# Nanobody substitutions against a Halothiobacillus STAS domain

The surface this nanobody covers is a patch of helices and adjoining loops on a STAS domain-containing protein from Halothiobacillus. It mixes small and hydrophobic residues with polar and charged ones.

Target sequence: MDEQSMSESITLVTEPGKIMLRGALVRSQIERLASFDLPELDGQVPGTRMEVALGQVRAIDTAGLAFLLCWQSQAAARSVSVRYTHPPKALQPMMTVYGLKDLLAVDGL

Starting nanobody (VHH): QWQLVESGGGLVQAGGSLRLSCTASGFTISNYNMGWYRQTAGNEREWVAFIYSSGSTRYADSVKGRFTISRDNAKNTVYLQMNSLKPEDTAVYYCAAHNAYIPDPELYWGQGTPVTVSS

Backbone model:
């Protein structure tokens, strides 16, 4: 793997009620994931919120947006809300272009 | 108008049983995740049990093995069977509903039914 490919790999760190994503949320990296399941969801109390921090997400494309919507949908099915925090700068213009402001729960947008 | 009405609360001796019911009107519960929460004076509501639209169930550790949640979609009703009751189970019990297909986390709440467990 070259240095750019390694730095773009999607990784995450989990804490109770919080997930920190790192890497590039783009089609080529998302396709490599073994699972699209939101981790730690089964441990969340129904009616509570999970935080998903995006502060170490370096890039995002439309597959990345779909991935975030998918995680949010999985949580809603279990009566858990998801709040995306510290969005990468690129996310706001993309949400505007695709009309997602009311559909994706992102802090500060 | 949408409404959840709890019933079945009352006074019971420790070790006894009660069955709570929660009947919905104005909507059908089949697409809803349903749950029971409880509250003592001066405290926040505490999650007790939850049943998903799929039929899967979850319980708080404090009630596992003693309480059973079930749903009857035909009667638009959710039940909480409470066995081996302890004085610490004394609370107002609230039914709650959440639409499984909407990302908004708004819960619909009932009015509550008081349960008192005497020693």

All structures and outcomes here are computed predictions, with no experimental affinity data behind them. Numbering runs sequentially along each chain, without an antibody scheme. Each variant is made from the best design so far, called the parent, and compared with it.

## Variant 1: p.Leu107Ile

Problem: Does p.Leu107Ile, in CDR3, make a better or a worse binder?

Solution: Neither; predicted binding stays comparable, and the parent is kept. Neither design can be placed reliably on the target, so there are no contacts to interpret.

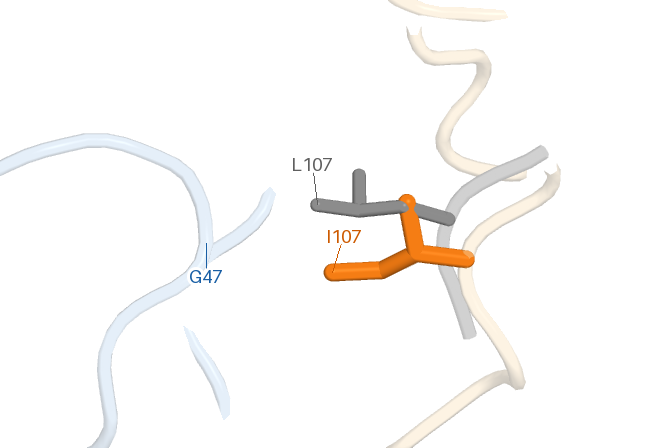
Close-up of p.Leu107Ile, with the old side chain gray, the new one orange and target Gly47 blue. Throughout, dashed lines are the polar contacts of just the one model drawn; only those that persist from model to model count as bonds in the text.

## Variant 2: p.Leu107Phe

Problem: Does p.Leu107Phe disrupt association with the target?

Solution: No, predicted association is promoted, and this variant becomes the parent. A credible complex now appears, with binder Phe107 against target Gly47 and Ser79. A flat ring plausibly suits the backbone that these small residues leave exposed.

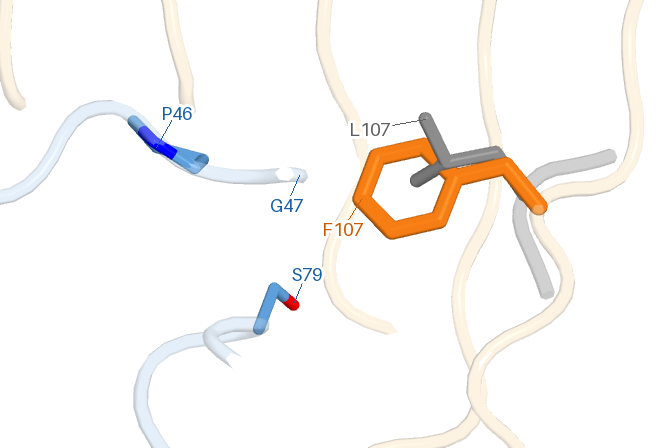
p.Leu107Phe with target Pro46, Gly47 and Ser79.

## Variant 3: p.Asn33His

Problem: Would the CDR1 variant p.Asn33His bind better or worse than the parent?

Solution: Far worse, by prediction. Binder Asn33 hydrogen-bonds to target Ser79 and the backbone of target Ala77, whereas histidine leaves no dependable complex. Its larger ring probably cannot reproduce the amide's geometry.

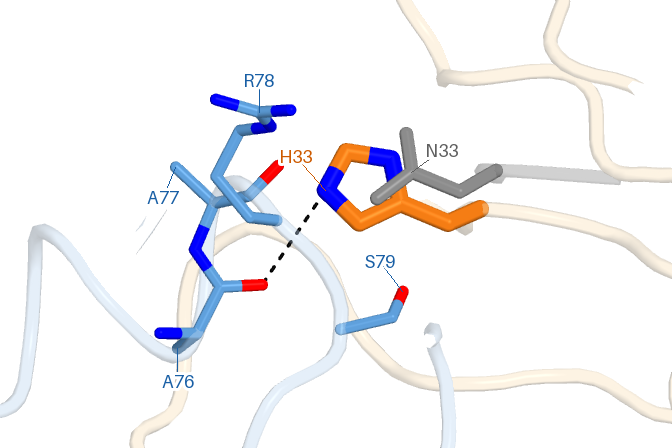
p.Asn33His with target Ala76 through Ser79.

## Variant 4: p.Arg58Trp and p.Phe107Ile

Problem: What's the verdict on p.Arg58Trp, in CDR2, together with p.Phe107Ile?

Solution: Unfavourable, with much weaker predicted binding. The parent's Arg58 hydrogen-bonds to the target backbone at Asp42 and Gln44, despite the like charge of target Arg78 nearby. The variant gives up both that arginine and the ring against target Gly47 and Ser79, and its placement becomes uncertain. Neither substitution can be blamed alone.

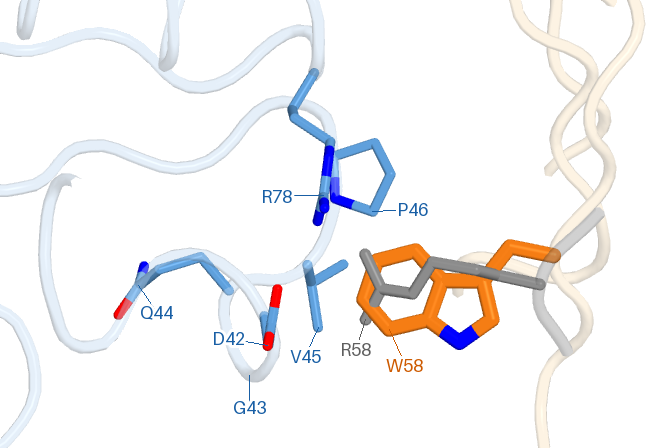
p.Arg58Trp with target Asp42 through Pro46, and Arg78.

## Variant 5: p.Ala100Pro and p.Pro103Leu

Problem: Could p.Ala100Pro and p.Pro103Leu, both in CDR3, cost the binder some grip?

Solution: No, the modelled grip tightens, and both are carried forward. Binder Ala100 only grazes target Ala76 and Ala77, while Pro100 rests against Ala77. Binder Pro103 skims target Gln72, Asp102 and Leu103, while the new leucine packs against target Gln72, Ser73 and Leu103. Fuller contact along the helix may explain the gain, though neither substitution is tested alone.

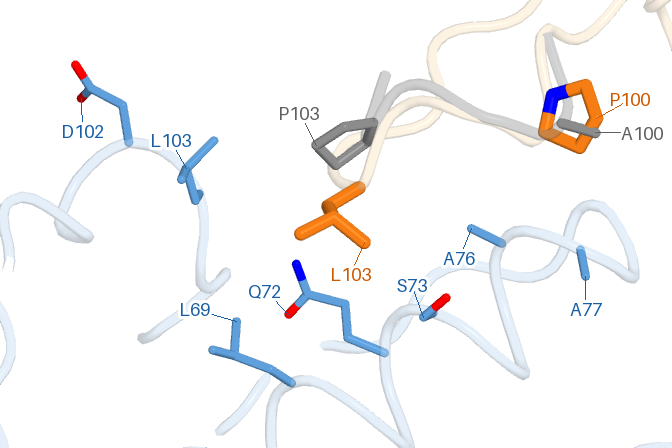
p.Ala100Pro and p.Pro103Leu with target residues including Gln72, Ser73, Ala77 and Leu103.

## Variant 6: p.Asn33Val

Problem: Does p.Asn33Val make a better or a worse binder?

Solution: A far worse predicted binder, so Asn33 stays. No reliable complex emerges, plausibly because valine's nonpolar side chain cannot supply the hydrogen bonds to target Ala77 and Ser79.

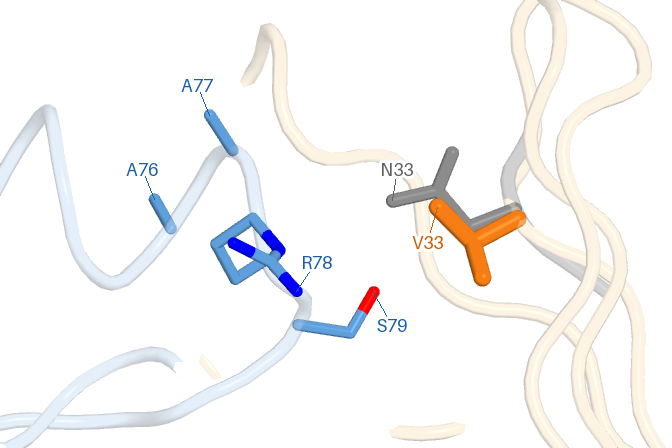
p.Asn33Val laid onto the earlier design's pose, with target Ala76 through Ser79.

## Variant 7: p.Arg58Thr

Problem: Does p.Arg58Thr disrupt association?

Solution: Yes, predicted association weakens. In this parent, Arg58 hydrogen-bonds to the backbone of target Gln44. Threonine makes no consistent target contact and is probably too short. Any relief from repulsion by target Arg78 apparently fails to compensate.

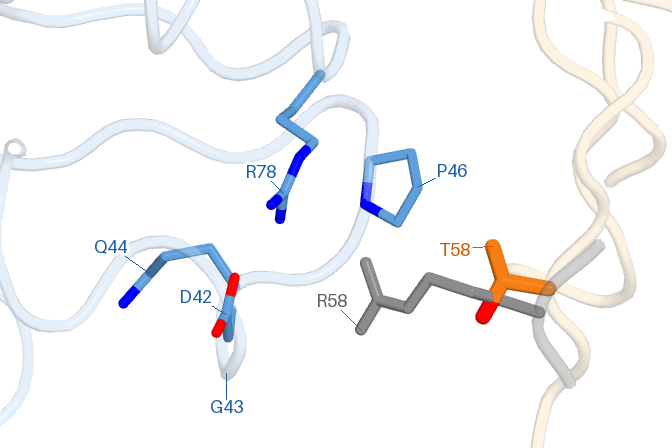
p.Arg58Thr with target residues including Gln44 and Arg78.

## Variant 8: p.His98Ala

Problem: Would the CDR3 variant p.His98Ala bind better or worse than the parent?

Solution: Neither; it is predicted to bind about the same, and the parent stands. Binder His98 lies against target Ala76 and Ser79 and hydrogen-bonds to the latter, which alanine hardly reaches. Meanwhile, binder Pro105 gains packing against target Ala76, Ser79 and Val80, which may offset the loss.

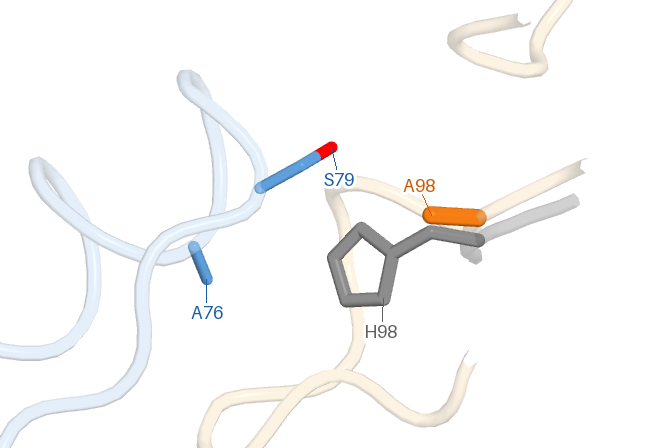
p.His98Ala with target Ala76 and Ser79.

## Variant 9: p.Pro100Tyr

Problem: What's the verdict on p.Pro100Tyr?

Solution: Unfavourable, with weaker computed binding. Tyrosine keeps proline's contact with target Ala77 and adds target Ala76, so the contacts do not explain the decline. Proline's rigidity may help shape CDR3.

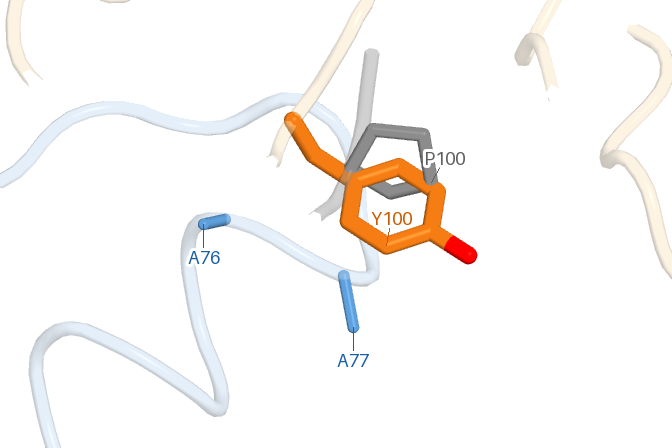
p.Pro100Tyr with target Ala76 and Ala77.

## Variant 10: p.Asn33Ser

Problem: Could p.Asn33Ser cost the binder some grip?

Solution: Yes, the predicted grip loosens sharply. Serine merely brushes target Ser79, and the hydrogen bonds to that residue and target Ala77 disappear. Polarity alone seems insufficient without asparagine's reach and shape.

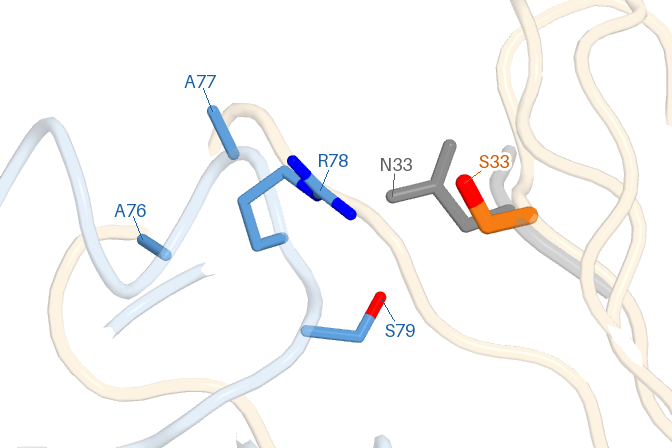
p.Asn33Ser with target Ala76 through Ser79.

## Variant 11: p.Arg58Tyr

Problem: Does p.Arg58Tyr make a better or a worse binder?

Solution: A far worse binder, as modelled. Tyrosine settles against target Pro46, and binder Tyr52 gains a hydrogen bond to the backbone of target Arg78, but the bond to target Gln44 is lost. The new contacts appear to be a poor exchange for arginine's long, flexible reach to that backbone.

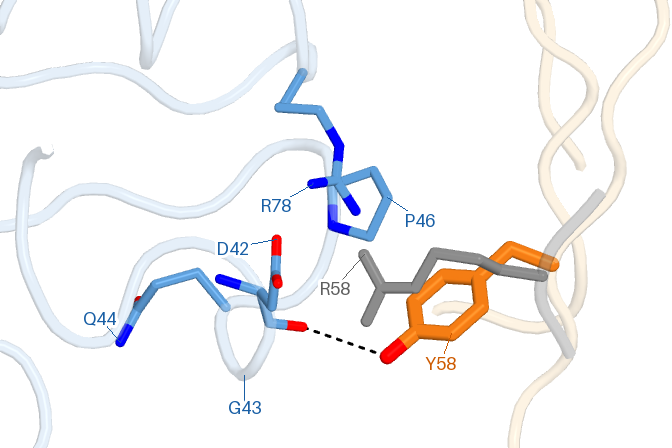
p.Arg58Tyr with target residues including Gln44, Pro46 and Arg78.

## Variant 12: p.His98Tyr

Problem: Does p.His98Tyr disrupt association?

Solution: Yes, predicted association is severely disrupted. Histidine fits against target Ala76 and Ser79, but tyrosine yields no trustworthy arrangement. Since alanine is tolerated here, excess bulk is a likelier cause than the loss of histidine's hydrogen bond.

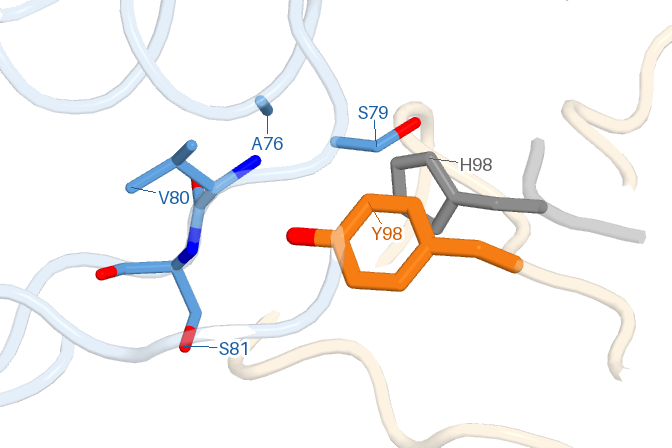
p.His98Tyr with target Ala76, Ser79, Val80 and Ser81.

## Variant 13: p.Phe107His

Problem: Would p.Phe107His bind better or worse than the parent?

Solution: Far worse, by prediction. The parent's phenyl ring covers target Gly47 and Ser79, while the histidine variant has no convincing placement. A smaller, polar ring apparently cannot do the same job.

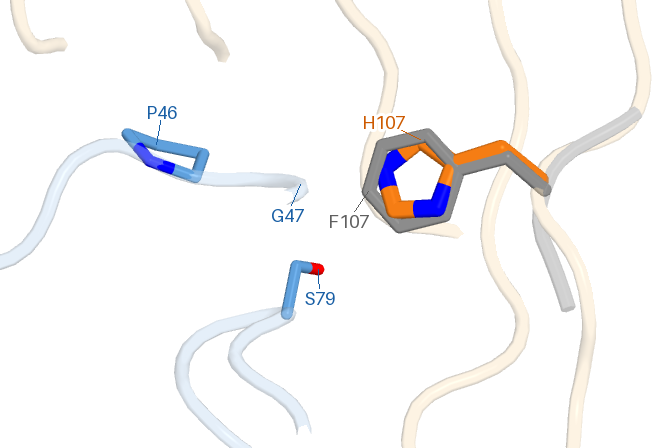
p.Phe107His with target Pro46, Gly47 and Ser79.

## Variant 14: p.Phe107Ser

Problem: What's the verdict on p.Phe107Ser?

Solution: Unfavourable, with far weaker binding expected. The complex can no longer be modelled with confidence. Small, polar serine probably offers too little surface to target Gly47 and Ser79.

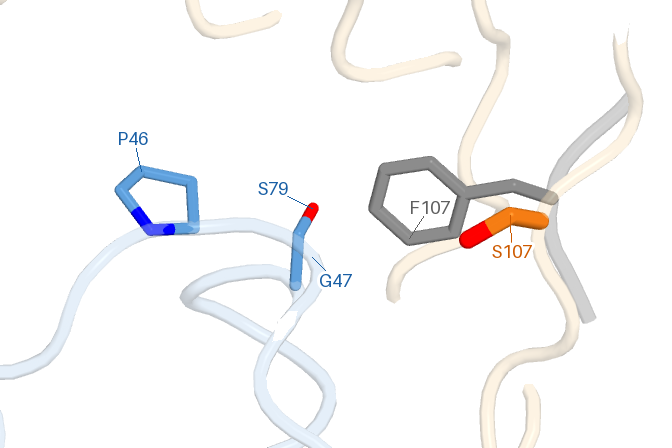
p.Phe107Ser with target Pro46, Gly47 and Ser79.

## Variant 15: p.Phe107Leu

Problem: Could p.Phe107Leu cost the binder some grip?

Solution: Yes, the computed grip loosens, so Phe107 stays. Leucine holds on to target Gly47 but loses target Ser79, while binder Arg58 gains packing against target Pro46. Partial hydrophobic coverage may explain why the loss is milder than with histidine or serine.

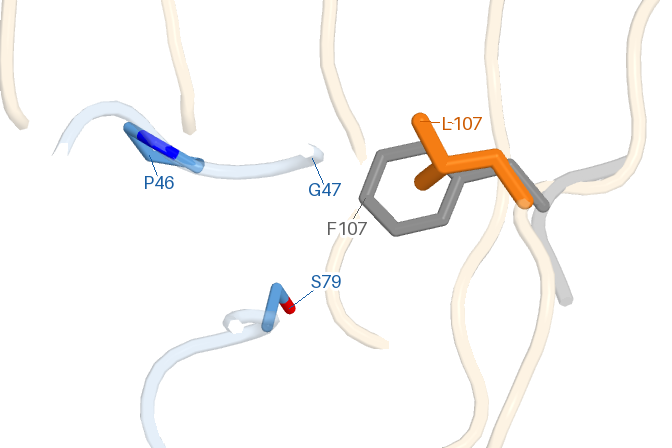
p.Phe107Leu with target Pro46, Gly47 and Ser79.

## Variant 16: p.Pro105Gly

Problem: Does p.Pro105Gly, in CDR3, make a better or a worse binder?

Solution: A better predicted binder, and the new parent. Proline only grazes target Ser81, and glycine has no lasting target contact, so the contacts do not explain the gain. Glycine's backbone freedom may let the loop settle more comfortably.

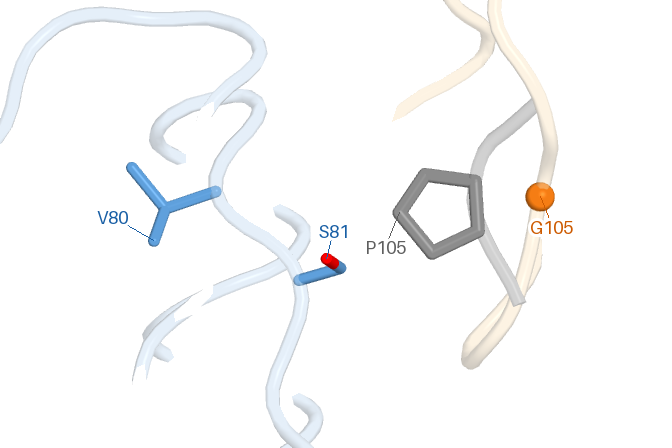
p.Pro105Gly with target Val80 and Ser81.

## Variant 17: p.Arg58Asp and p.Phe107Leu

Problem: Do p.Arg58Asp and p.Phe107Leu together disrupt association?

Solution: Yes, predicted association weakens, and neither is kept. Aspartate loses the hydrogen bond to the backbone of target Gln44 and scarcely meets target Arg78, despite their opposite charges. Leucine again keeps target Gly47 but loses target Ser79. Because leucine alone sets back the previous parent, aspartate's own effect is unclear.

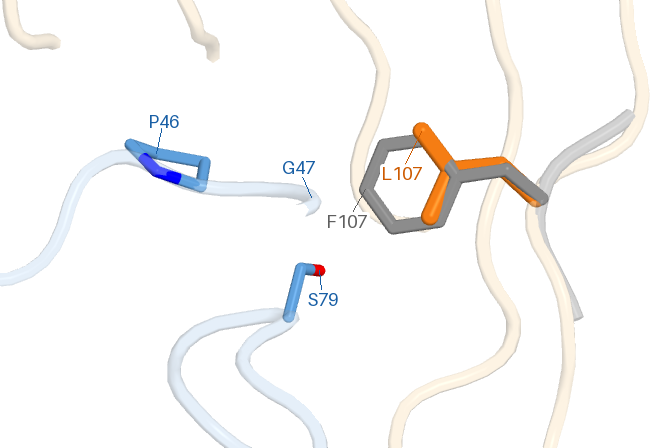
p.Phe107Leu with target Pro46, Gly47 and Ser79.

## Variant 18: p.Phe107His

Problem: Would p.Phe107His bind better or worse than the parent that now carries Gly105?

Solution: Far worse again, by prediction. Phenylalanine's packing against target Gly47 and Ser79 gives way to an uncertain complex, suggesting that the altered loop still needs a nonpolar ring.

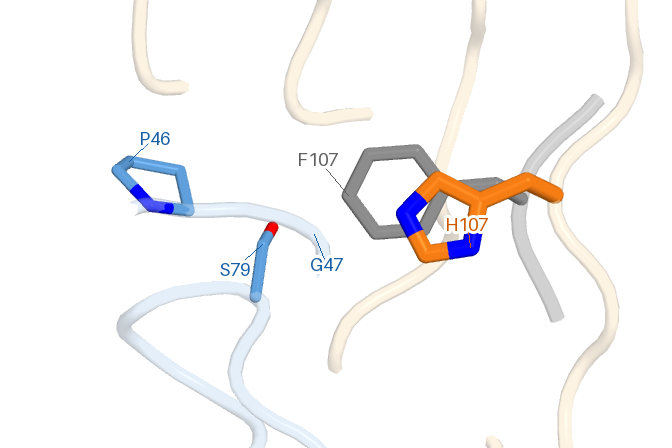
p.Phe107His with target Pro46, Gly47 and Ser79.

## The design with p.Ala100Pro, p.Pro103Leu, p.Pro105Gly and p.Leu107Phe

Variant 16 is the best overall. It is predicted to bind far better than the start, with moderate confidence in its interface.

Final sequence: QWQLVESGGGLVQAGGSLRLSCTASGFTISNYNMGWYRQTAGNEREWVAFIYSSGSTRYADSVKGRFTISRDNAKNTVYLQMNSLKPEDTAVYYCAAHNPYILDGEFYWGQGTPVTVSS

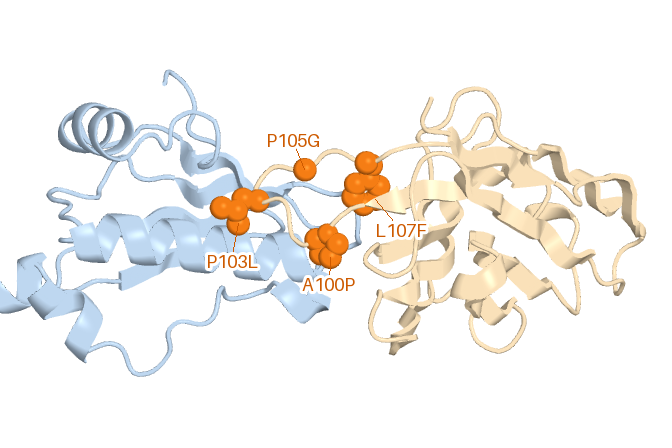
The whole final complex, with the target pale blue, the binder pale orange and side chains that differ from the start as orange spheres.

## What this target wants from a binder

The predictions favor a binder that surrounds target Ser79 and hydrogen-bonds to exposed backbone. Among the residues tried, that means asparagine's amide at binder position 33, for target Ala77 and Ser79; arginine's long donor side chain at 58, for target Gln44; and phenylalanine's nonpolar ring at 107, for target Gly47 and Ser79.

In CDR3, they also favor Pro100 and Leu103 as a pair against the target helix, flexible glycine at 105, and histidine or alanine at 98, although alanine is tested only with Pro105 present.

Unvaried binder residues complete the modelled interface. Tyr37 hydrogen-bonds to the backbone of target Pro46, Trp47 covers target Val45 and Pro46, Phe50 spans target Pro46 and Ser79, and Tyr52 lies against target Arg78.

The predictions argue against histidine, valine or serine at binder position 33, threonine or tyrosine at 58, tyrosine at 98 or 100, and polar or aliphatic replacements at 107. Added contacts alone do not ensure better predicted binding.